Side-chain replacements in a nanobody designed against Mini-ribonuclease 3

A glycine lies among the long, charged side chains of a helix in Mini-ribonuclease 3 from Bacillota, leaving a gap where another protein can approach the backbone. This helix and a neighbouring loop form the target site for the nanobody (VHH) examined here. All structures and changes in binding described below are predictions, and none has been measured.

The target sequence is: MAEFREEILRYFPQEKADIRSYSPLPLAFLGDAVYSLIIRTAVVSRGNRQAAKLHNETKRLVSAKAQAMVGDAIQEILEPEEARIYKRGLNSNPYHHAKNQLLSDYLKATALETLCGYLYLQDQNERLLGLIREGMERAGLVD

The starting nanobody is: QVQLQESGGGLVQPGGSLRLSCAASGTNSRLFYMGWYRQAPGKERELVASISSLGTTKYAESVEGRFTISRDNVKNTLYLQMNSLKPEDTAMYYCRDNIRLSWGQGTQVTVSS

The two are predicted to dock like this:
Amino acid sequence: MAEFREEILRYFPQEKADIRSYSPLPLAFLGDAVYSLIIRTAVVSRGNRQAAKLHNETKRLVSAKAQAMVGDAIQEILEPEEARIYKRGLNSNPYHHAKNQLLSDYLKATALETLCGYLYLQDQNERLLGLIREGMERAGLVD
Amino acid sequence: QVQLQESGGGLVQPGGSLRLSCAASGTNSRLFYMGWYRQAPGKERELVASISSLGTTKYAESVEGRFTISRDNVKNTLYLQMNSLKPEDTAMYYCRDNIRLSWGQGTQVTVSS
């Protein structure tokens, strides 16, 4: 069965790149969207709700604080390569962060998004989904 | 969190069959992405078979066609049906939760004439 990433690139062909050589921030760029897609899929699938309610629940679960909590919760279950990728994201030089968030939350959120982007580009979707679900459950974010 | 307990190992003749079981227990013992691994004396632990949340299976080349991984989601139990066993299959067999990175204690399989 073809992975969604693979299908996307079949319709939007690009030159092959060595994903292992990617910098953390490009990976986090993609990982932000990947994480949000997972959350929005779960939230919208709860039922036909008013848009404001969907946005509010999604905003809470994709916030830097929520992502930081998920990242913290999965540390002991990361493989060595995943831990290295997460750490590289954590040590990145961020462009900026929102005025109302802790710098530590922003850095941890970037680290989680870096890991999400990496796993998605590697077609490790079972691992990605499992880690996010387990992290959210351990962090008390699962409804 | 999840605790894994293997059973079903033993001594068997070449060409024989065994069925390994891995019972999951503890808080949040639901199984998603699971695997069977084995380690022969003096060798590194290797993947034997894995099964995804959707039931997609993957096998090591050395066991393909002879071993079958399956899962009972009601009992939270993972299985490995091993047919046409060879002396090369002699190893300690381990169940692993590939999300939580949890291992069972292992069960010995010995294939000898």

Residues are numbered sequentially along each chain, without an antibody numbering scheme. In the starting model, the binder's CDR3 loop lays I99 over the glycine, target G130, and also reaches target I77, E79, R127 and E134. CDR1 and CDR2 meet at target E126, while binder N28 hydrogen-bonds to target E137 and binder R30 lies near the like charge of target R133. Each variant is compared with the parent, the best design up to that point.

The first variant carries I99->W in CDR3, where the isoleucine rests on target G130 and forms a backbone hydrogen bond with target R127. It is predicted to bind more weakly and is set aside. The model cannot place it with confidence, but the indole ring is plausibly too large for the space over the glycine.

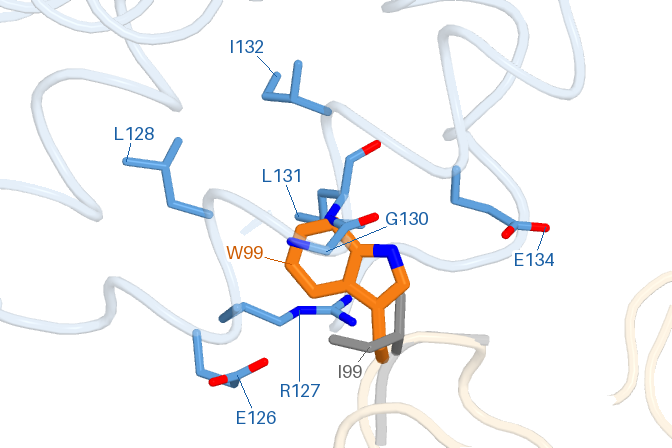
I99->W overlaid on the parent's pose, with the old side chain gray, the new one orange and target residues, including R127, G130 and L131, blue. These views use one predicted model apiece and draw its polar contacts as dashes; the description keeps to bonds found in a majority of the models.

L101->Y alters the CDR3 leucine that sits against target I77, E79 and R127. This variant ranks lower, so leucine stays. No reliable geometry emerges, though a longer, rigid ring with a hydroxyl may fit poorly where the target's loop meets its helix.

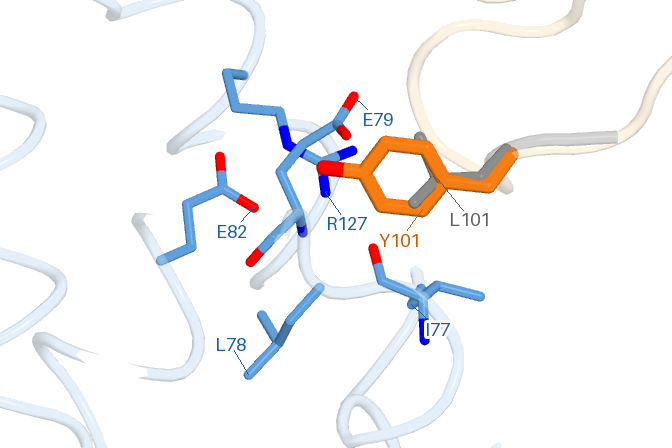
L101->Y overlaid on the parent's pose, beside target I77, L78, E79, E82 and R127.

I99->M exchanges the isoleucine over target G130 for an unbranched side chain of similar volume. Predicted affinity falls, and the parent is retained. The methionine's contacts are uncertain. Since it too is hydrophobic, the result suggests that the compact, branched shape of isoleucine matters here.

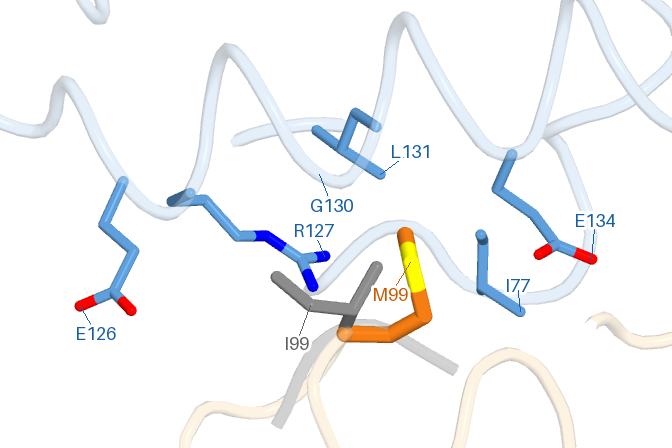
I99->M with target I77, E126, R127, G130, L131 and E134.

In CDR2, S52->G removes a side chain that only grazes target E126. The variant is predicted to bind more tightly and becomes the parent. Glycine has the same marginal contact, so the contacts do not explain the gain. It may give the loop more room or permit a backbone conformation less favourable for serine.

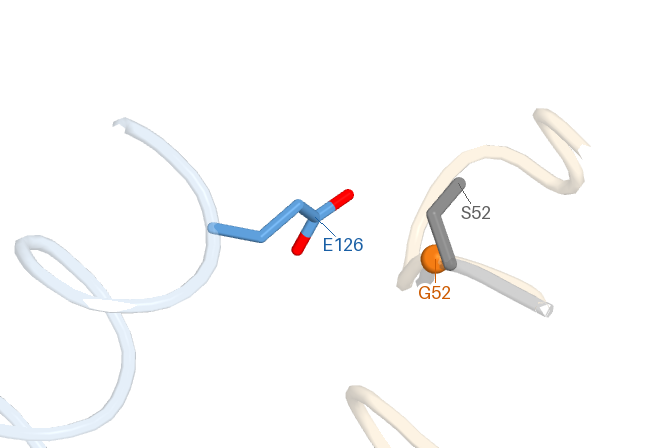
S52->G beside target E126.

N98->K puts a long, positive side chain at a CDR3 position joined to target R127 by a backbone hydrogen bond. By the model, the variant is far less likely to bind, and it is discarded. Its placement is unresolved. Asparagine may help shape CDR3 in a way that lysine cannot.

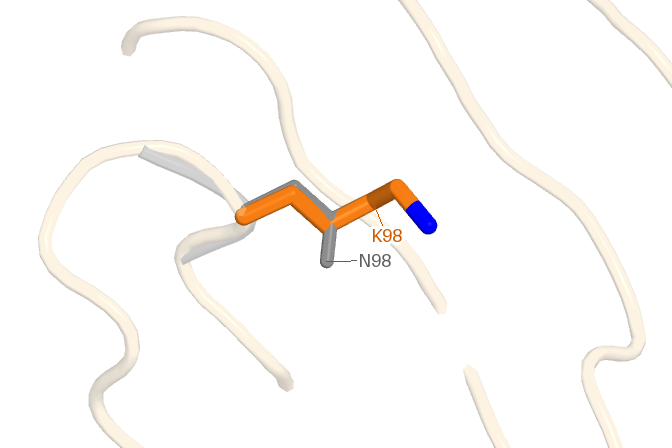
N98->K, with no target residue near enough to be drawn.

S53->N replaces a CDR2 serine that hydrogen-bonds to target E126 through both backbone and side chain. Predicted affinity rises, and N53 joins G52 in the parent. The asparagine keeps only the backbone bond, but its neighbour L54 now settles against target N125, E126 and L129. A small shift of the loop probably buries enough of this leucine to outweigh the lost bond.

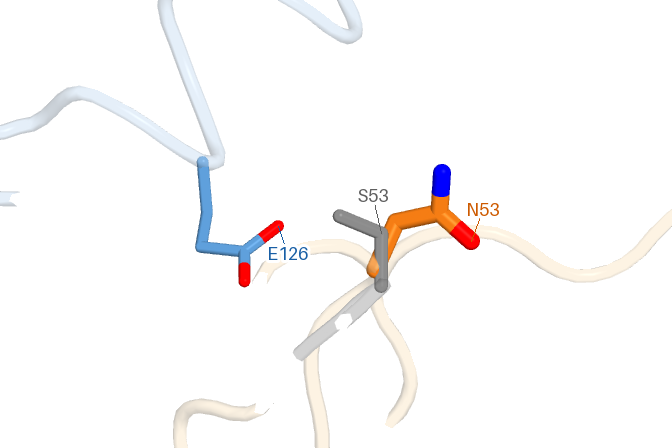
S53->N beside target E126.

The next variant combines L54->F, G55->I and I99->L. In the parent, L54 lies against target N125, E126 and L129 with a backbone hydrogen bond to E126, a residue that binder G55 just brushes. I99 covers target G130 and E134 and retains its bond to R127. The combination ranks far lower and is dropped. It yields no dependable structure, and either added bulk in CDR2 or altered branching at position 99 could be responsible.

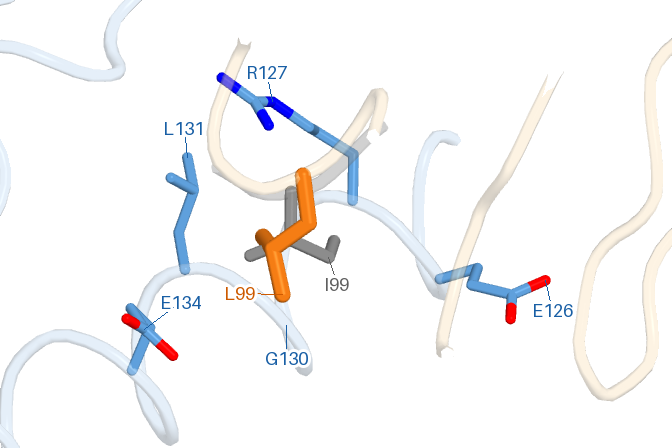
I99->L with target E126, R127, G130, L131 and E134.

G52->S, T56->S and N98->L are made together. Binder G52 scarcely meets target E126, T56 both touches and hydrogen-bonds to that glutamate, and N98 has its backbone bond to target R127. Predicted affinity falls sharply, leaving the parent unchanged. The new contacts cannot be assigned. Serine at 52 undoes an earlier gain, but its share cannot be separated from those of the other replacements.

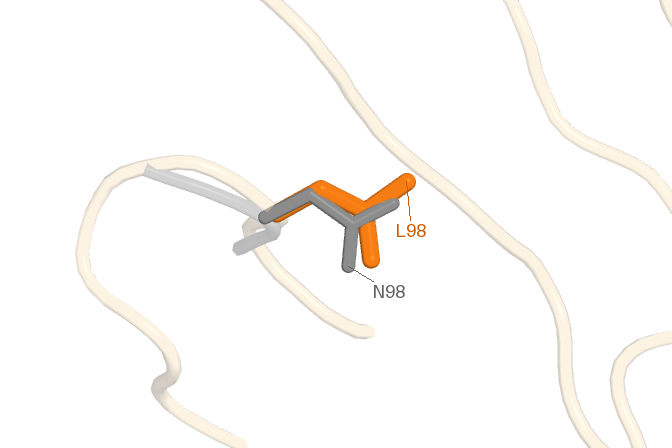
N98->L, with no target residue within drawing distance.

Y33->V shortens the CDR1 residue whose ring leans on target E126. The variant is predicted to bind much more weakly, and tyrosine is kept. Although the model settles on no clear arrangement, valine is probably too short to cover the glutamate's methylene groups as a broad aromatic ring can.

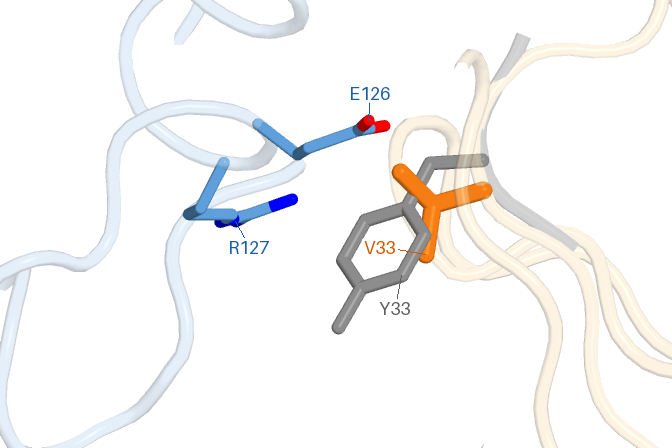
Y33->V with target E126 and R127.

Another variant brings together N53->G, G55->A and I99->V. Binder N53 makes a backbone hydrogen bond to target E126, G55 lies at the edge of that residue, and I99 spans target G130 and E134 while bonding to R127. The variant ranks lower and is not carried forward. G53 and V99 preserve their predecessors' contacts, and A55 makes no lasting one. However, binder L54 loses its packing against target N125 and L129, as does T56 against E126. This points to a loosened CDR2, although no single replacement can be blamed.

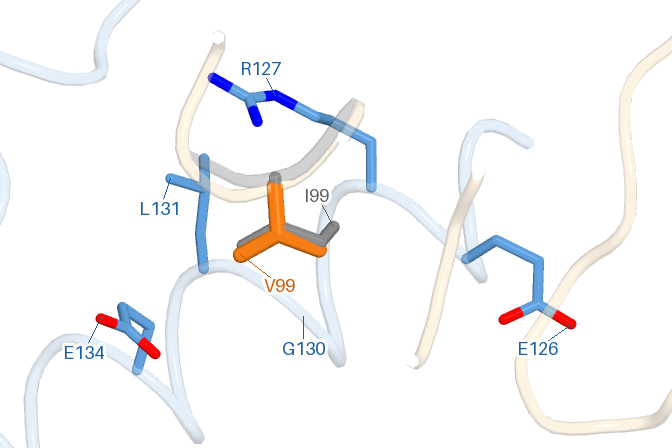
I99->V with target E126, R127, G130, L131 and E134.

N53->P introduces a ring into the CDR2 backbone where it hydrogen-bonds to target E126. The model finds this variant far less likely to bind, so asparagine remains. There is no trustworthy pose to inspect, but proline lacks an amide hydrogen and restricts backbone angles, and either property could disrupt the loop's hold on the glutamate.

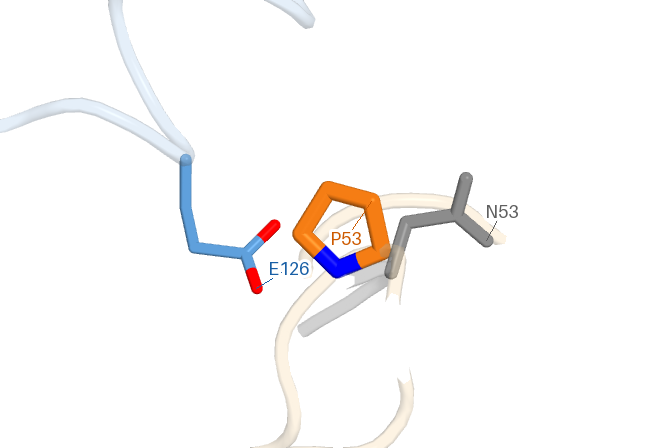
N53->P overlaid on the parent's pose, beside target E126.

Y33->I, G52->Y and N98->V change all three loops at once, replacing the ring on target E126, the glycine at its margin and the asparagine bonded to target R127. The variant ranks far below the parent and is rejected. Its interface is undetermined. Loss of the ring, crowding at 52 and a reshaped CDR3 are all plausible contributors.

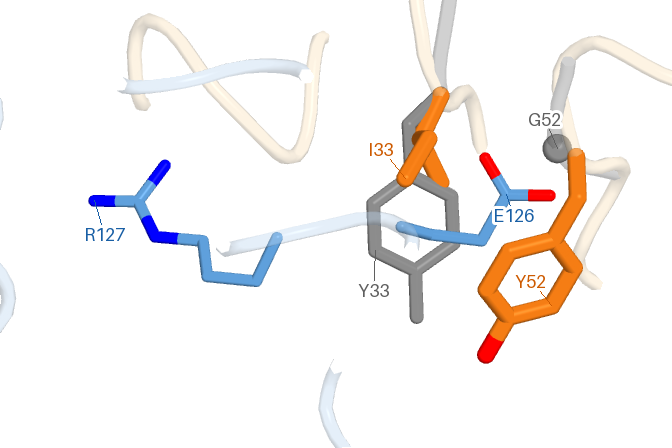
Y33->I and G52->Y overlaid on the parent's pose, with target E126 and R127.

Y33->H and N53->S, at two positions contacting target E126, are combined with L101->T, whose leucine now rests on target I77, L78 and E79. Predicted binding is much weaker, and none of the three is kept. No contacts can be read reliably. Histidine and threonine both offer less nonpolar surface, and serine reverses an earlier gain, so the penalty may be shared.

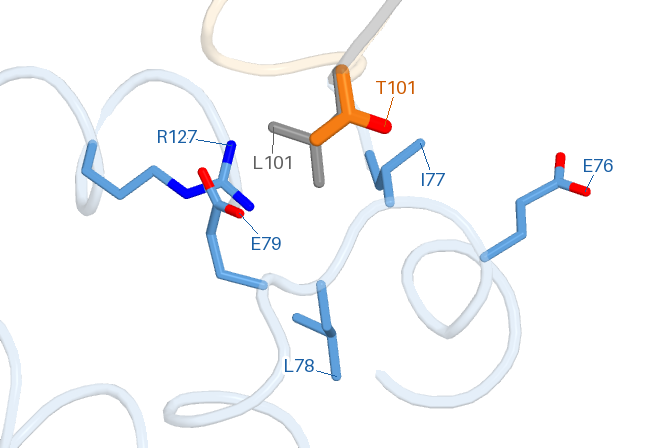
L101->T overlaid on the parent's pose, with target E76, I77, L78, E79 and R127.

L101->Y is then tested in the parent carrying G52 and N53, again replacing the leucine against the target's I77 to E79 loop. Predicted affinity drops steeply, and leucine is retained. The complex is again poorly defined. A loss in both backgrounds supports the inference that tyrosine is a poor local fit.

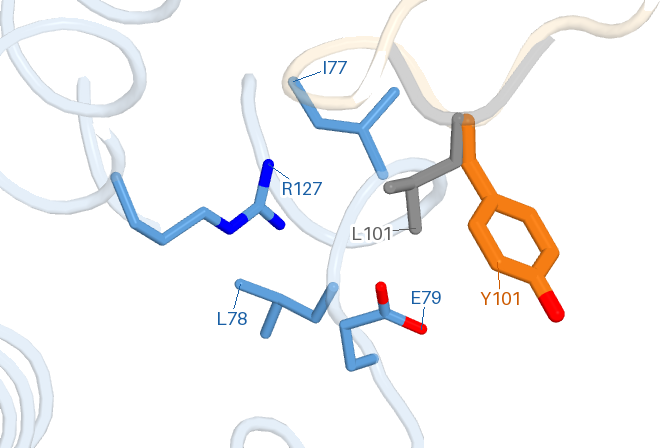
L101->Y overlaid on the parent's pose, with target I77, L78, E79 and R127.

G52->E adds an acidic side chain where the binder only skims target E126. This variant ranks far lower, and glycine stays. The model offers no firm placement, but a glutamate here could both crowd CDR2 and repel the target's carboxylate, in keeping with the preference for glycine over serine.

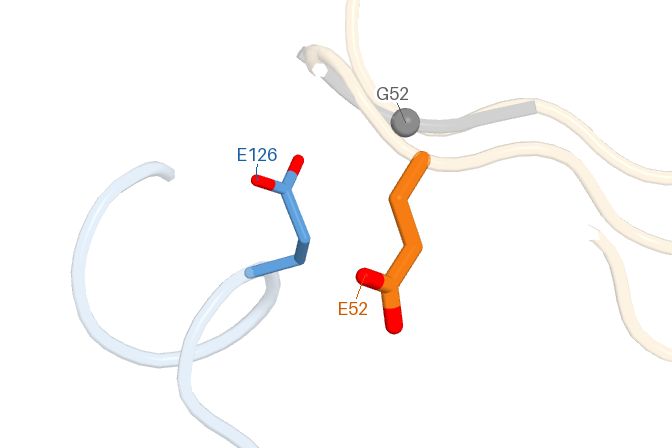
G52->E beside target E126.

N98->S substitutes a smaller polar residue at the backbone hydrogen bond to target R127. By the model, the variant is much less likely to bind, and the parent stands. Its contacts are unknown, and a backbone bond alone does not explain such sensitivity. Because serine and lysine each rank far lower, the asparagine amide may specifically support the conformation of CDR3.

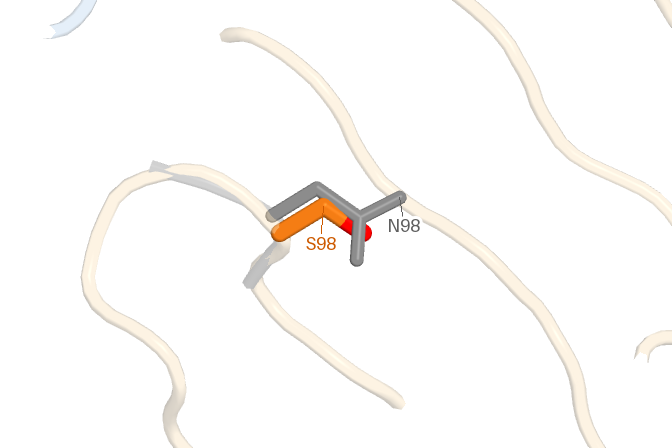
N98->S, with no target residue close enough to appear.

N28->D and F32->R in CDR1 are combined with R100->K in CDR3. Neither N28 nor F32 holds a persistent target contact in the parent, whereas R100 lies along target E134 and forms a salt bridge with it. The variant is predicted to bind more tightly, and all three replacements are kept. K100 still touches E134, but the salt bridge now comes from binder R32. D28 sits near the like charges of target E134 and E137. The new pairing from CDR1 may outweigh that repulsion, although none of these replacements is tested alone.

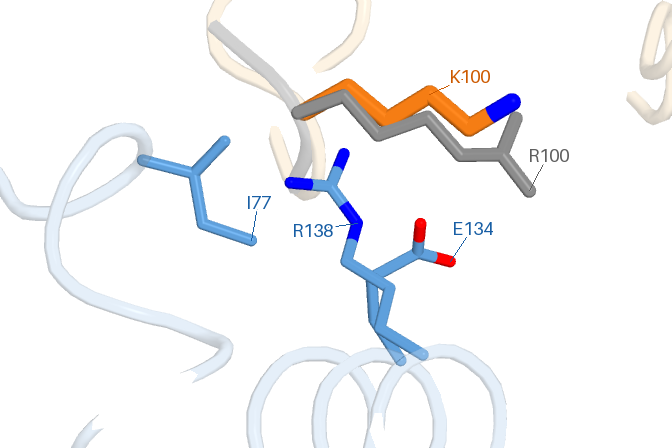
R100->K with target I77, E134 and R138.

This last variant is the best design overall. It carries N28->D, F32->R, S52->G, S53->N and R100->K, and ranks far above the starting nanobody, with a predicted interface of moderate confidence.

Its sequence is: QVQLQESGGGLVQPGGSLRLSCAASGTDSRLRYMGWYRQAPGKERELVASIGNLGTTKYAESVEGRFTISRDNVKNTLYLQMNSLKPEDTAMYYCRDNIKLSWGQGTQVTVSS

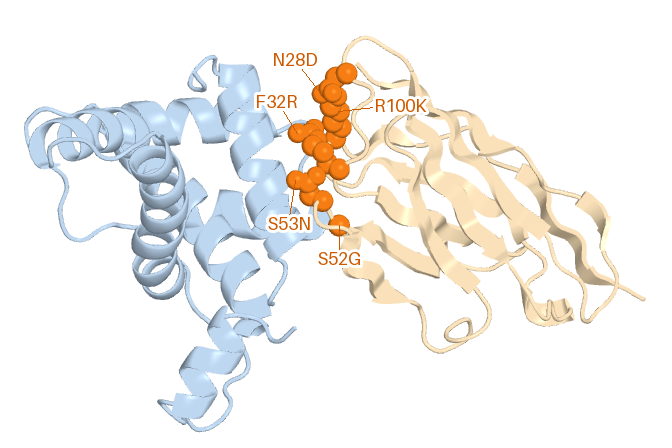
The whole final complex, with the target pale blue, the binder pale orange and the side chains that differ from the start as orange spheres.

Against this target, the predictions favour a CDR3 with branched aliphatic side chains: isoleucine at 99 over target G130 and E134, and leucine at 101 against target I77, L78 and E79. Backbone hydrogen bonds link binder positions 98 and 99 to target R127, and asparagine is preferred at 98. Around target E126, the favoured binder has tyrosine at 33, glycine at 52 and asparagine at 53, with CDR2 positioned so that L54 can reach the target surface.

The site's acidic residues appear to suit positive partners. In the final model, binder R30, R32 and R96 form salt bridges with target E137, E134 and E79, respectively, though their individual value is untested, as is that of binder D28. The predictions argue against tryptophan or methionine at 99, tyrosine at 101, valine at 33, glutamate at 52, proline at 53, and lysine or serine at 98. More generally, they favour preserving the close fit of CDR3 and seeking gains in the loops that flank it.